Designing a minibinder against MutT

The binder covers a mixed patch on the DNA mismatch repair protein MutT. The patch includes a loop bearing a leucine, a group of lysines on strands, and a histidine and proline where another loop runs into a helix. The binder is a helical protein of 81 residues and meets this surface mainly through its second helix.

Target sequence: MAPTKACAIVLRQRDNATELLVFRHPLAGIQIVKGKIERGESSQAAALRELWEEAGIRATRVTADLGTWASPYEAQVWALHVCEVTGELPDTWTHRTADDGGLDFEFFWHPLPNAPTAEWHPVFAAAWRLLVARSPGPTAPASPAASSR

Starting binder: SEEERKRNKREAQKGAEKLLRMVRKGQVEPSEEDEMIDLVTHTIAQILGVSREGWKEIVFSVSDDAVIRLEELKKLIEEYQ

Structure prediction before any mutation:
Amino acid sequence: MAPTKACAIVLRQRDNATELLVFRHPLAGIQIVKGKIERGESSQAAALRELWEEAGIRATRVTADLGTWASPYEAQVWALHVCEVTGELPDTWTHRTADDGGLDFEFFWHPLPNAPTAEWHPVFAAAWRLLVARSPGPTAPASPAASSR
Amino acid sequence: SEEERKRNKREAQKGAEKLLRMVRKGQVEPSEEDEMIDLVTHTIAQILGVSREGWKEIVFSVSDDAVIRLEELKKLIEEYQ
């Protein structure tokens, strides 16, 4: 199925652990950067554009294609792209979007093996599971059965 | 605590009102309204400790119109005990 949304995955290494860039939406909880693929736009270009629009970061290229995922929304197929950003990003920052009436998105890093909390909408928790299963990272993905609290 | 519940209710009210204002001003793309309402309803239900699936079903069953859905969400929050 042709993708309708691009999901922009940004990873970093910290103390030999992989961390995933996420943000807290002021109205809608913790999310991964995602947005509509525009007419005539590749899913790779959409992922890079959404990083600029939602996070205020300039990614240089897509470095991995983690495939597509038919999300729980009817007609939404997400293309999952790992994006490379030059230089170091801060541990946290706030970006005010130009779209959606100017919302303040608070960015931070989620250790990739850690299961999402209840603050994550289930659609992004499901995306995280796919990311862990499909990511070429250096460590084994966290198993829901092996995860203990 | 009763004070925490009151604070959470006020926060939920502000969130729903903010999204409604954005929709009325055309600040949410029409093609993204359903997704935004779903995400915000889920977050509010989580904050208030109520059924996420139940509140989503109520909000989306009243109409296909985003303004009417958000007015229903505001009513649910207003009646929250």
């Amino acid at each position: 199925m042709a993708p309708t949304k691009a999901c922009a995955i940004v990873l970093r290494q910290r103390d030999n652990a992989t961390e995933l860039l996420v943000f807290r939406h002021p109205l809608a909880g913790i999310q991964i950067v995602k947005g509509k693929i525009e007419r005539g736009e590749s899913s790779q270009a959409a992922a890079l554009r959404e990083l600029w629009e939602e996070a205020g970061i300039r990614a240089t290229r897509v470095t991995a294609d983690l495939g597509t995922w038919a999300s729980p929304y009817e007609a939404q197929v997400w293309a999952l792209h790992v994006c490379e950003v030059t230089g170091e990003l801060p541990d946290t920052w706030t970006h005010r979007t130009a779209d959606d009436g100017g919302l303040d998105f608070e960015f931070f890093w989620h250790p990739l093996p850690n299961a999402p909390t209840a603050e994550w909408h289930p659609v992004f928790a499901a995306a995280w599971r796919l990311l862990v299963a499909r990511s070429p990272g250096p460590t084994a993905p966290a198993s829901p059965a092996a995860s203990s609290r | 605590s009763e004070e925490e519940r009151k604070r959470n209710k006020r926060e939920a009210q502000k969130g729903a009102e903010k999204l409604l204002r954005m929709v009325r001003k055309g600040q949410v793309e029409p093609s993204e309204e359903d997704e935004m309402i779903d995400l915000v309803t889920h977050t509010i239900a989580q904050i208030l400790g109520v059924s996420r699936e139940g509140w989503k079903e109520i909000v989306f069953s009243v109409s296909d119109d985003a303004v009417i859905r958000l007015e229903e969400l505001k009513k649910l929050i207003e009646e929250y005990q």

Every structure and binding effect described here, however plausible, is computed rather than measured. Each variant is made from the best design so far, called the parent, and compared with it.

1. We begin with E35L and M36S in helix 2. The binder's Glu35 forms salt bridges with the target's Lys5 and Lys34, hydrogen-bonds to its Gln76 and rests against its Tyr73, while binder Met36 grazes target His25. Is this pair neutral for binding? No, it is predicted to be very detrimental. No reliable bound arrangement emerges. Leucine may be ill suited to such polar surroundings, but either edit could be responsible.

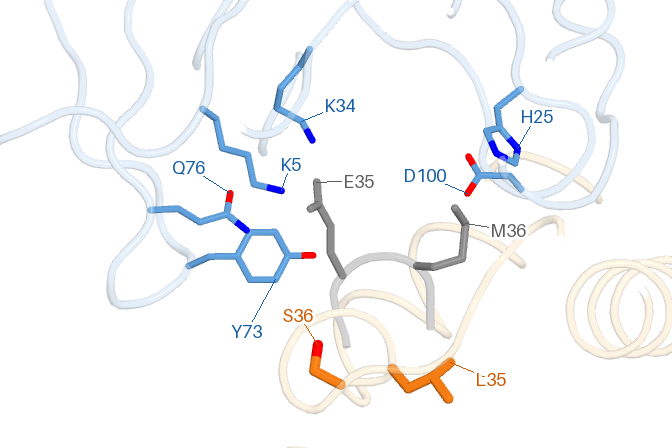
E35L and M36S laid onto the parent's pose near target Lys5, His25, Lys34 and Gln76, with old side chains gray, new ones orange and target residues blue. Dashes in these pictures mark polar contacts in a single prediction; the text counts only contacts that most of the models share.

2. Now take T43N and R52Y. The binder's Thr43, in helix 2, lies against target Leu27 and Ala28 and hydrogen-bonds to the latter's backbone; its Arg52, in helix 3, only brushes target Ala118. Is this variant worse at binding than the parent? No, it is predicted to be far better, and both edits are carried forward. Asn43 keeps the packing but bonds to the backbone of target Leu27, while Tyr52 hydrogen-bonds to target His121 and leans on Pro122 beside it. Binder Asp38 also gains a bond to that histidine. Either edit, or both, may supply the gain.

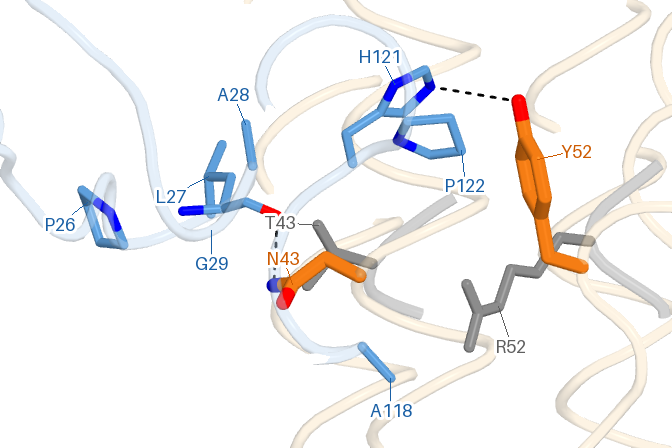
T43N and R52Y with target Leu27, Ala28, His121 and Pro122.

3. V40T and H42K alter helix 2, where Val40 touches target Leu27 and Ala28, and His42 touches target His121. Which way does affinity move? Sharply downward, by prediction. The binder finds no dependable placement. A hydroxyl on a nonpolar contact and a flexible charge in place of a ring are both plausible costs.

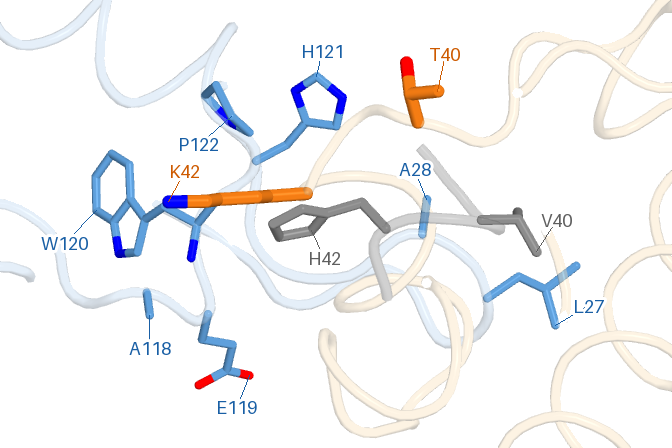
V40T and H42K laid onto the parent's pose near target Leu27, Ala28 and His121.

4. E32Q changes a binder loop residue that forms a salt bridge with target Lys5. Would it disrupt binding? Yes, severe disruption is predicted, and the complex cannot be modelled with confidence. Glutamine has nearly the shape of glutamate, so the negative charge is probably what matters here.

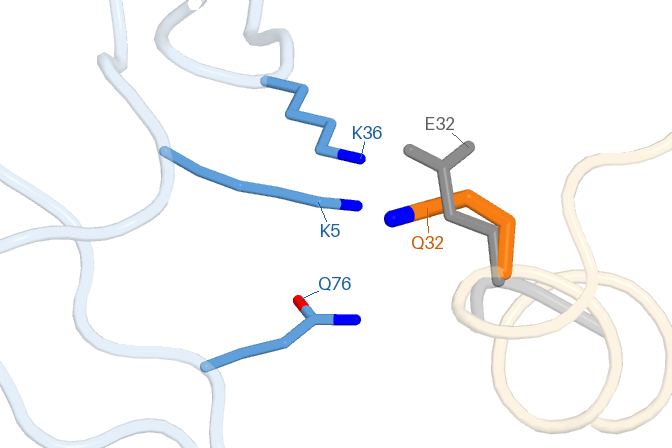
E32Q laid onto the parent's pose near target Lys5, Lys36 and Gln76.

5. V40M and H42L replace the binder's valine against target Leu27 and Ala28 and its histidine against target His121. Does this variant lose affinity? Yes, a large loss is predicted, with no trustworthy structure to inspect. Both new side chains are nonpolar, which suggests that greasiness alone cannot satisfy this pair of positions.

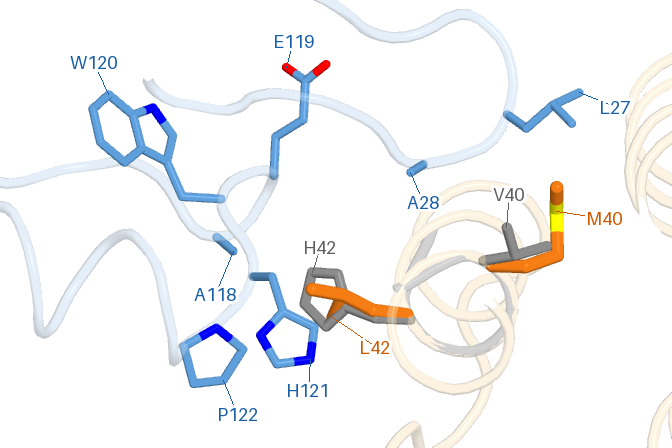
V40M and H42L laid onto the parent's pose near target Leu27, Ala28 and His121.

6. Farther along helix 2, Q46R replaces a glutamine that scarcely reaches target Ala118. Is this a neutral change for binding? No, it is predicted to be beneficial, and the variant becomes the parent. Arg46 settles against target Ala118 and Glu119, although binder Leu39 and Val40 give up some packing. Its longer reach probably helps. The positive charge may suit the nearby glutamate, but no salt bridge appears.

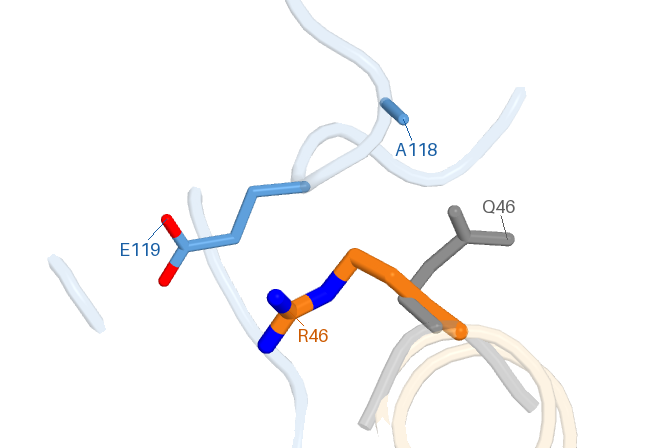
Q46R with target Ala118 and Glu119.

7. Consider L39Q, at a helix 2 leucine resting on target His121. Does this variant bind less well than the parent? Yes, its predicted binding is worse. Gln39 still touches the histidine and even adds a hydrogen bond to target Gln31. That bond presumably fails to repay the cost of taking a polar amide out of water.

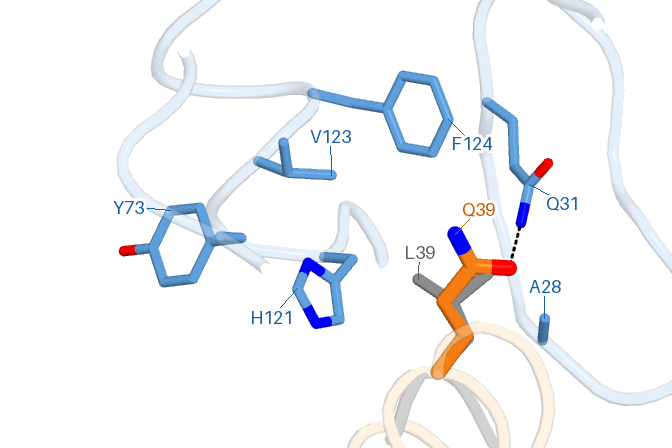
L39Q with target Gln31, His121 and Phe124.

8. D38I and Y52M come together. The binder's Asp38 touches and hydrogen-bonds to target Tyr73 and His121, while its Tyr52 bonds to the same histidine and lies against target Pro122. Where does affinity go? Far downward, in the prediction. Ile38 retains only packing with target Tyr73, and Met52 makes no lasting contact. Losing the hydrogen bonds around the histidine is a likely cause, though we cannot divide the blame.

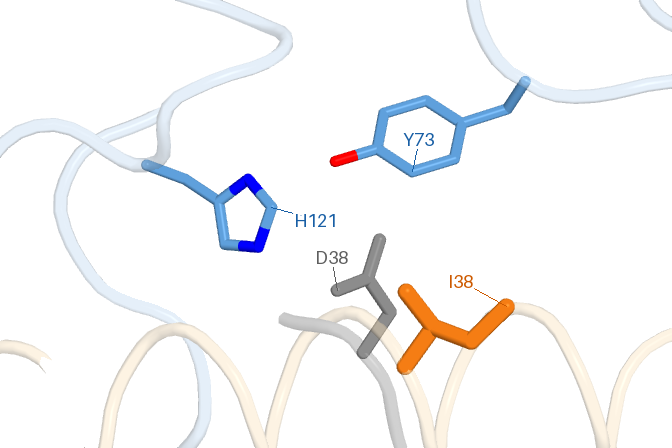
D38I with target Tyr73 and His121.

9. R46Y puts a ring where the binder's arginine lies along target Ala118 and Glu119. Would that disrupt binding? No, predicted binding looks undisturbed, and the parent keeps Arg46. Tyrosine covers the same residues, while binder Leu39 and Val40 regain contact with target Ala28. A large side chain seems able to serve here without a positive charge.

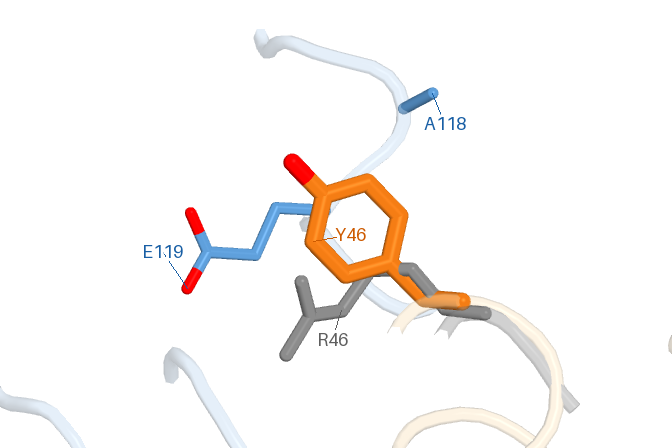
R46Y with target Ala118 and Glu119.

10. N43D changes the binder asparagine that sits against target Leu27 and Ala28 and bonds to the leucine's backbone. Does the variant lose affinity? Yes, the computed affinity falls. Asp43 preserves the packing but lacks the hydrogen bond. The likely reason is that an amide can donate a hydrogen to a backbone carbonyl, whereas a carboxylate cannot.

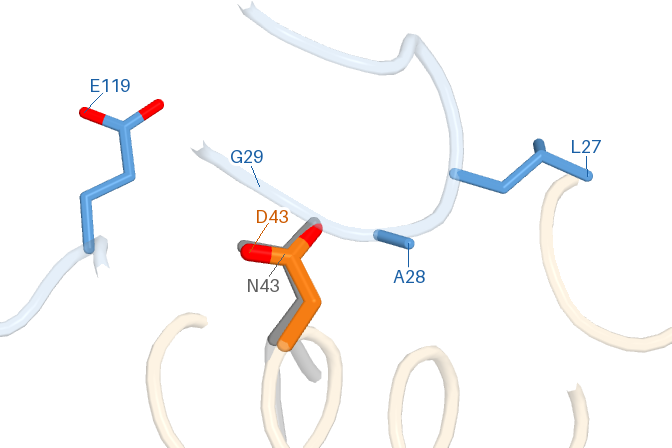
N43D with target Leu27, Ala28 and Gly29.

11. E35L and H42L both place leucine on helix 2. In the parent, Glu35 engages target Lys5, Lys34, Tyr73 and Gln76, and His42 rests on target His121 and Pro122. Is the combination neutral for binding? No, it is predicted to be highly detrimental, and no convincing complex results. Each edit has already appeared in a poor variant, but neither has been tested alone.

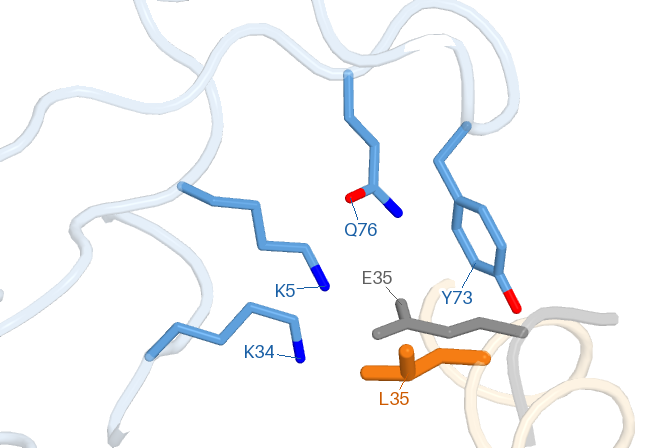
E35L laid onto the parent's pose near target Lys5, Lys34, Tyr73 and Gln76.

12. E32K and D38S replace the binder's loop glutamate, paired with target Lys5, and its helix 2 aspartate, bonded to target Tyr73 and His121. Is this a weaker binder than the parent? Yes, it is predicted to be far weaker, and its placement is uncertain. Lys32 would be expected to repel the target's lysine, and serine may be too short to stand in for aspartate.

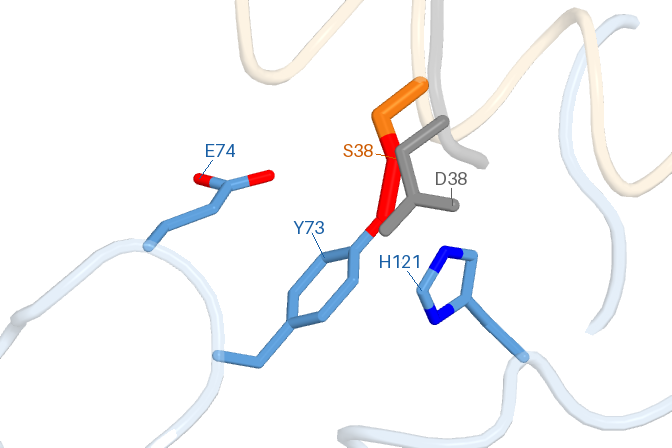
D38S with target Tyr73, Glu74 and His121.

13. H42M changes only the binder histidine that lies against target His121 and Pro122. In which direction does affinity move? The predicted move is steeply downward. Met42 keeps those contacts and adds target Val123, yet binder Asp38 loses its hold on target His121, and binder Glu32 loses its salt bridge. The histidine may help seat the helix so that other residues meet their partners, which would also fit the poor variants with lysine or leucine here.

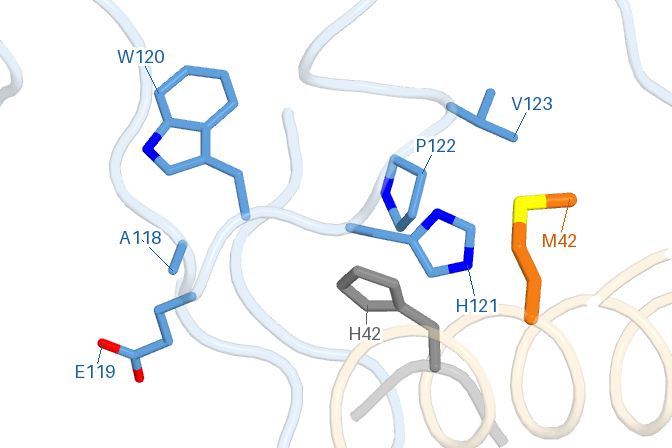
H42M with target His121, Pro122 and Val123.

14. E35N shortens and neutralizes the binder glutamate that pairs with target Lys5 and Lys34 and contacts target Tyr73 and Gln76. Would binding be disrupted? No, it is predicted to stay about the same, and the parent is retained. Asn35 merely skims target Gln76, so these salt bridges appear dispensable. Their loss is therefore unlikely to explain the E35L variants, where leucine itself or the accompanying edits are better suspects.

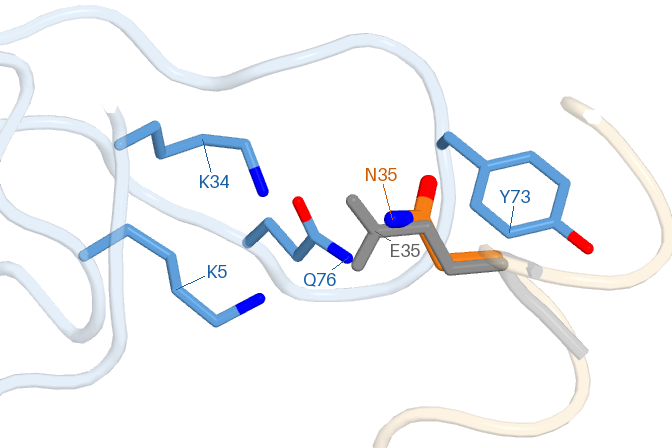
E35N with target Lys5, Lys34, Tyr73 and Gln76.

15. R46E reverses the charge of the binder residue lying against target Ala118 and Glu119. Is affinity lost? Yes, the predicted loss is large. Glu46 holds no steady contact, and the binder shifts on the target. Since arginine and tyrosine both serve here, repulsion from target Glu119 is a reasonable inference.

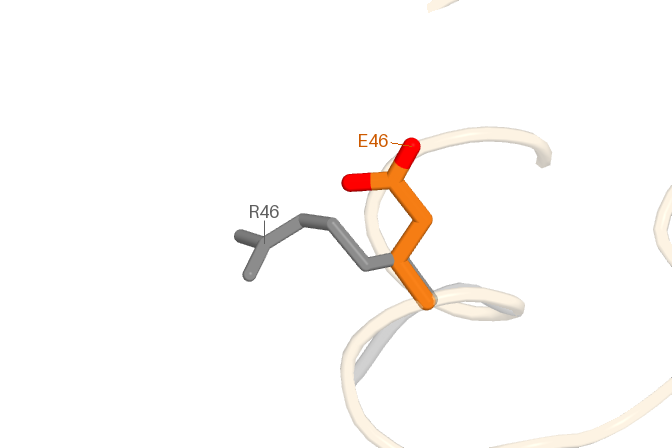
R46E with the parent laid onto the variant's pose and no target residue near enough to draw.

16. M22V and Q27F concern helix 1 and the loop after it. Binder Met22 touches target Asp100 and Leu103, and binder Gln27 touches target Asp100 and Gly101. Is this pair neutral as far as binding goes? Yes, it is predicted to be about neutral, and neither edit is kept. Val22 has no persistent contact and Phe27 only grazes the target loop, suggesting that this edge contributes little.

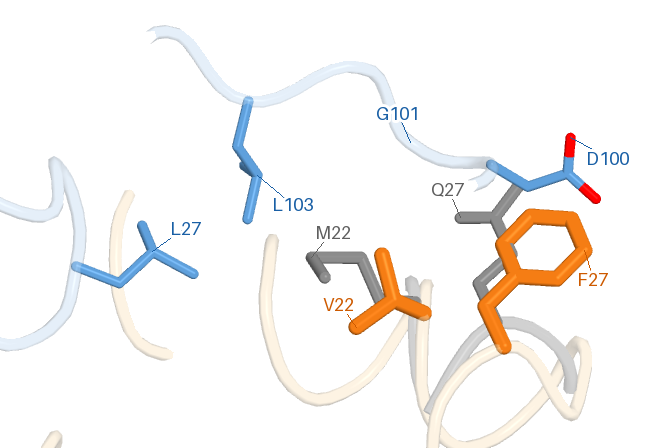
M22V and Q27F with target Asp100, Gly101 and Leu103.

17. V40L and H42I return to helix 2, where valine meets target Leu27 and histidine meets target His121 and Pro122. Is the variant worse at binding than the parent? Yes, much worse by prediction, with no credible docking arrangement. Losing His42 could be enough to account for this, so we learn little about what position 40 tolerates.

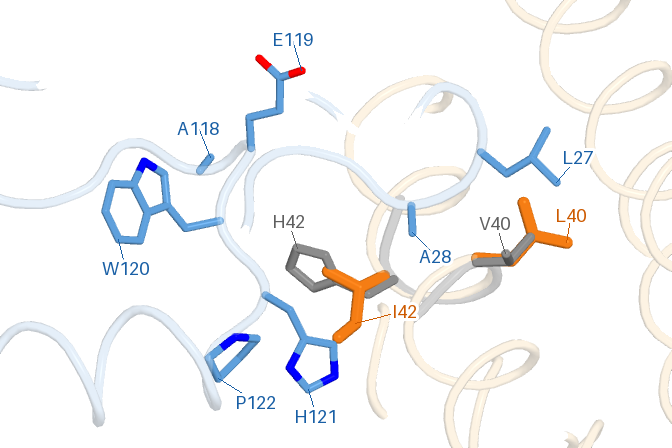
V40L and H42I laid onto the parent's pose near target Leu27, His121 and Pro122.

18. Take Q27L with N43Q. The binder's Gln27 rests on target Asp100 and Gly101, and its Asn43 bonds to the backbone of target Leu27. Which way does affinity go? Downward, according to the prediction. The new leucine hardly reaches target Asp100, and Gln43 stays against target Leu27 and Ala28 without the hydrogen bond. An extra methylene probably misplaces the amide, though Q27L may contribute too.

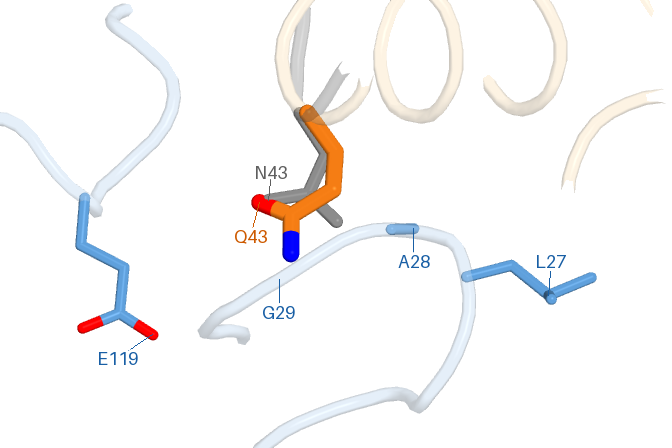
N43Q with target Leu27, Ala28 and Gly29.

19. G15I replaces a helix 1 glycine in faint contact with target Leu27, and S31D replaces a loop serine that just reaches target Lys36. Would these edits disrupt binding? No, they are predicted to enhance it, and both are kept. Ile15 nestles against target Leu27, Asp31 forms a salt bridge with target Lys36, and binder Val40 regains target Ala28. Added nonpolar packing and charge pairing are both plausible benefits, but their shares are unknown.

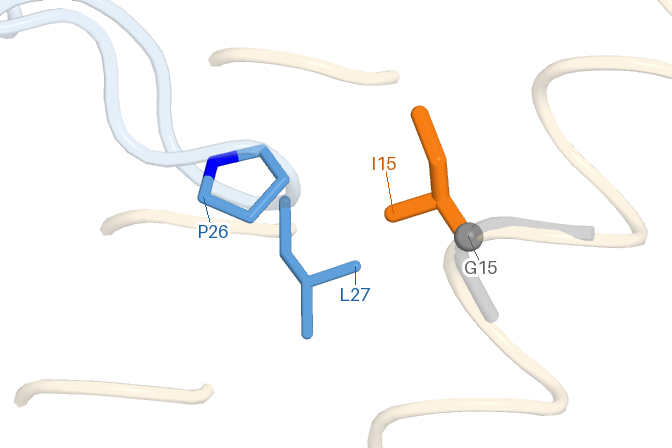
G15I with target Pro26 and Leu27.

The best design overall is this last variant, carrying G15I, S31D, T43N, Q46R and R52Y. It is predicted to bind far better than the starting design, and its interface is modelled with confidence.

Final binder: SEEERKRNKREAQKIAEKLLRMVRKGQVEPDEEDEMIDLVTHNIARILGVSYEGWKEIVFSVSDDAVIRLEELKKLIEEYQ

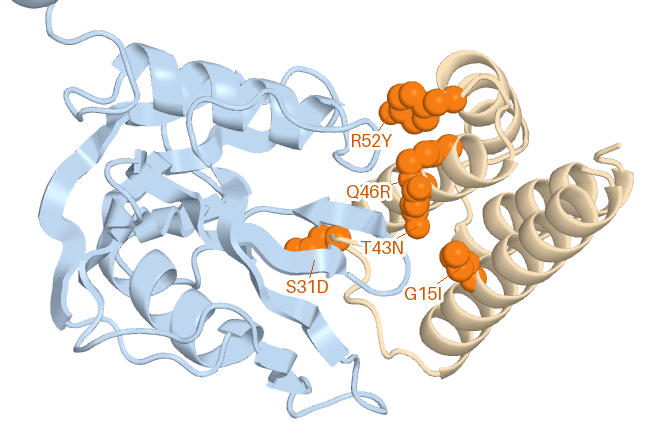
The whole final complex, with the target pale blue, the binder pale orange and side chains that differ from the start as orange spheres.

So what does this target want from a binder? Around target His121 and Pro122, the predictions favor histidine at binder position 42 and nonpolar leucine at 39, each supported by a single edit. They also favor aspartate at 38 and tyrosine at 52 as hydrogen-bonding partners, though that evidence comes from paired edits. At target Leu27, they favor asparagine at binder position 43 to bond with the backbone, accompanied by nonpolar packing from Ile15 and Val40, neither of which is tested alone.

Facing the target's lysines, the predictions favor a negative charge at binder position 32 and possibly at 31, whereas position 35 accepts asparagine as well as glutamate. Position 46 does best with a large side chain such as arginine or tyrosine, and positions 22 and 27 seem more forgiving. The binder changes to avoid, on these predictions, are an acid at 43 or 46, glutamine at 39, removal of the charge at 32, and replacement of His42, even by a side chain that touches more of the target.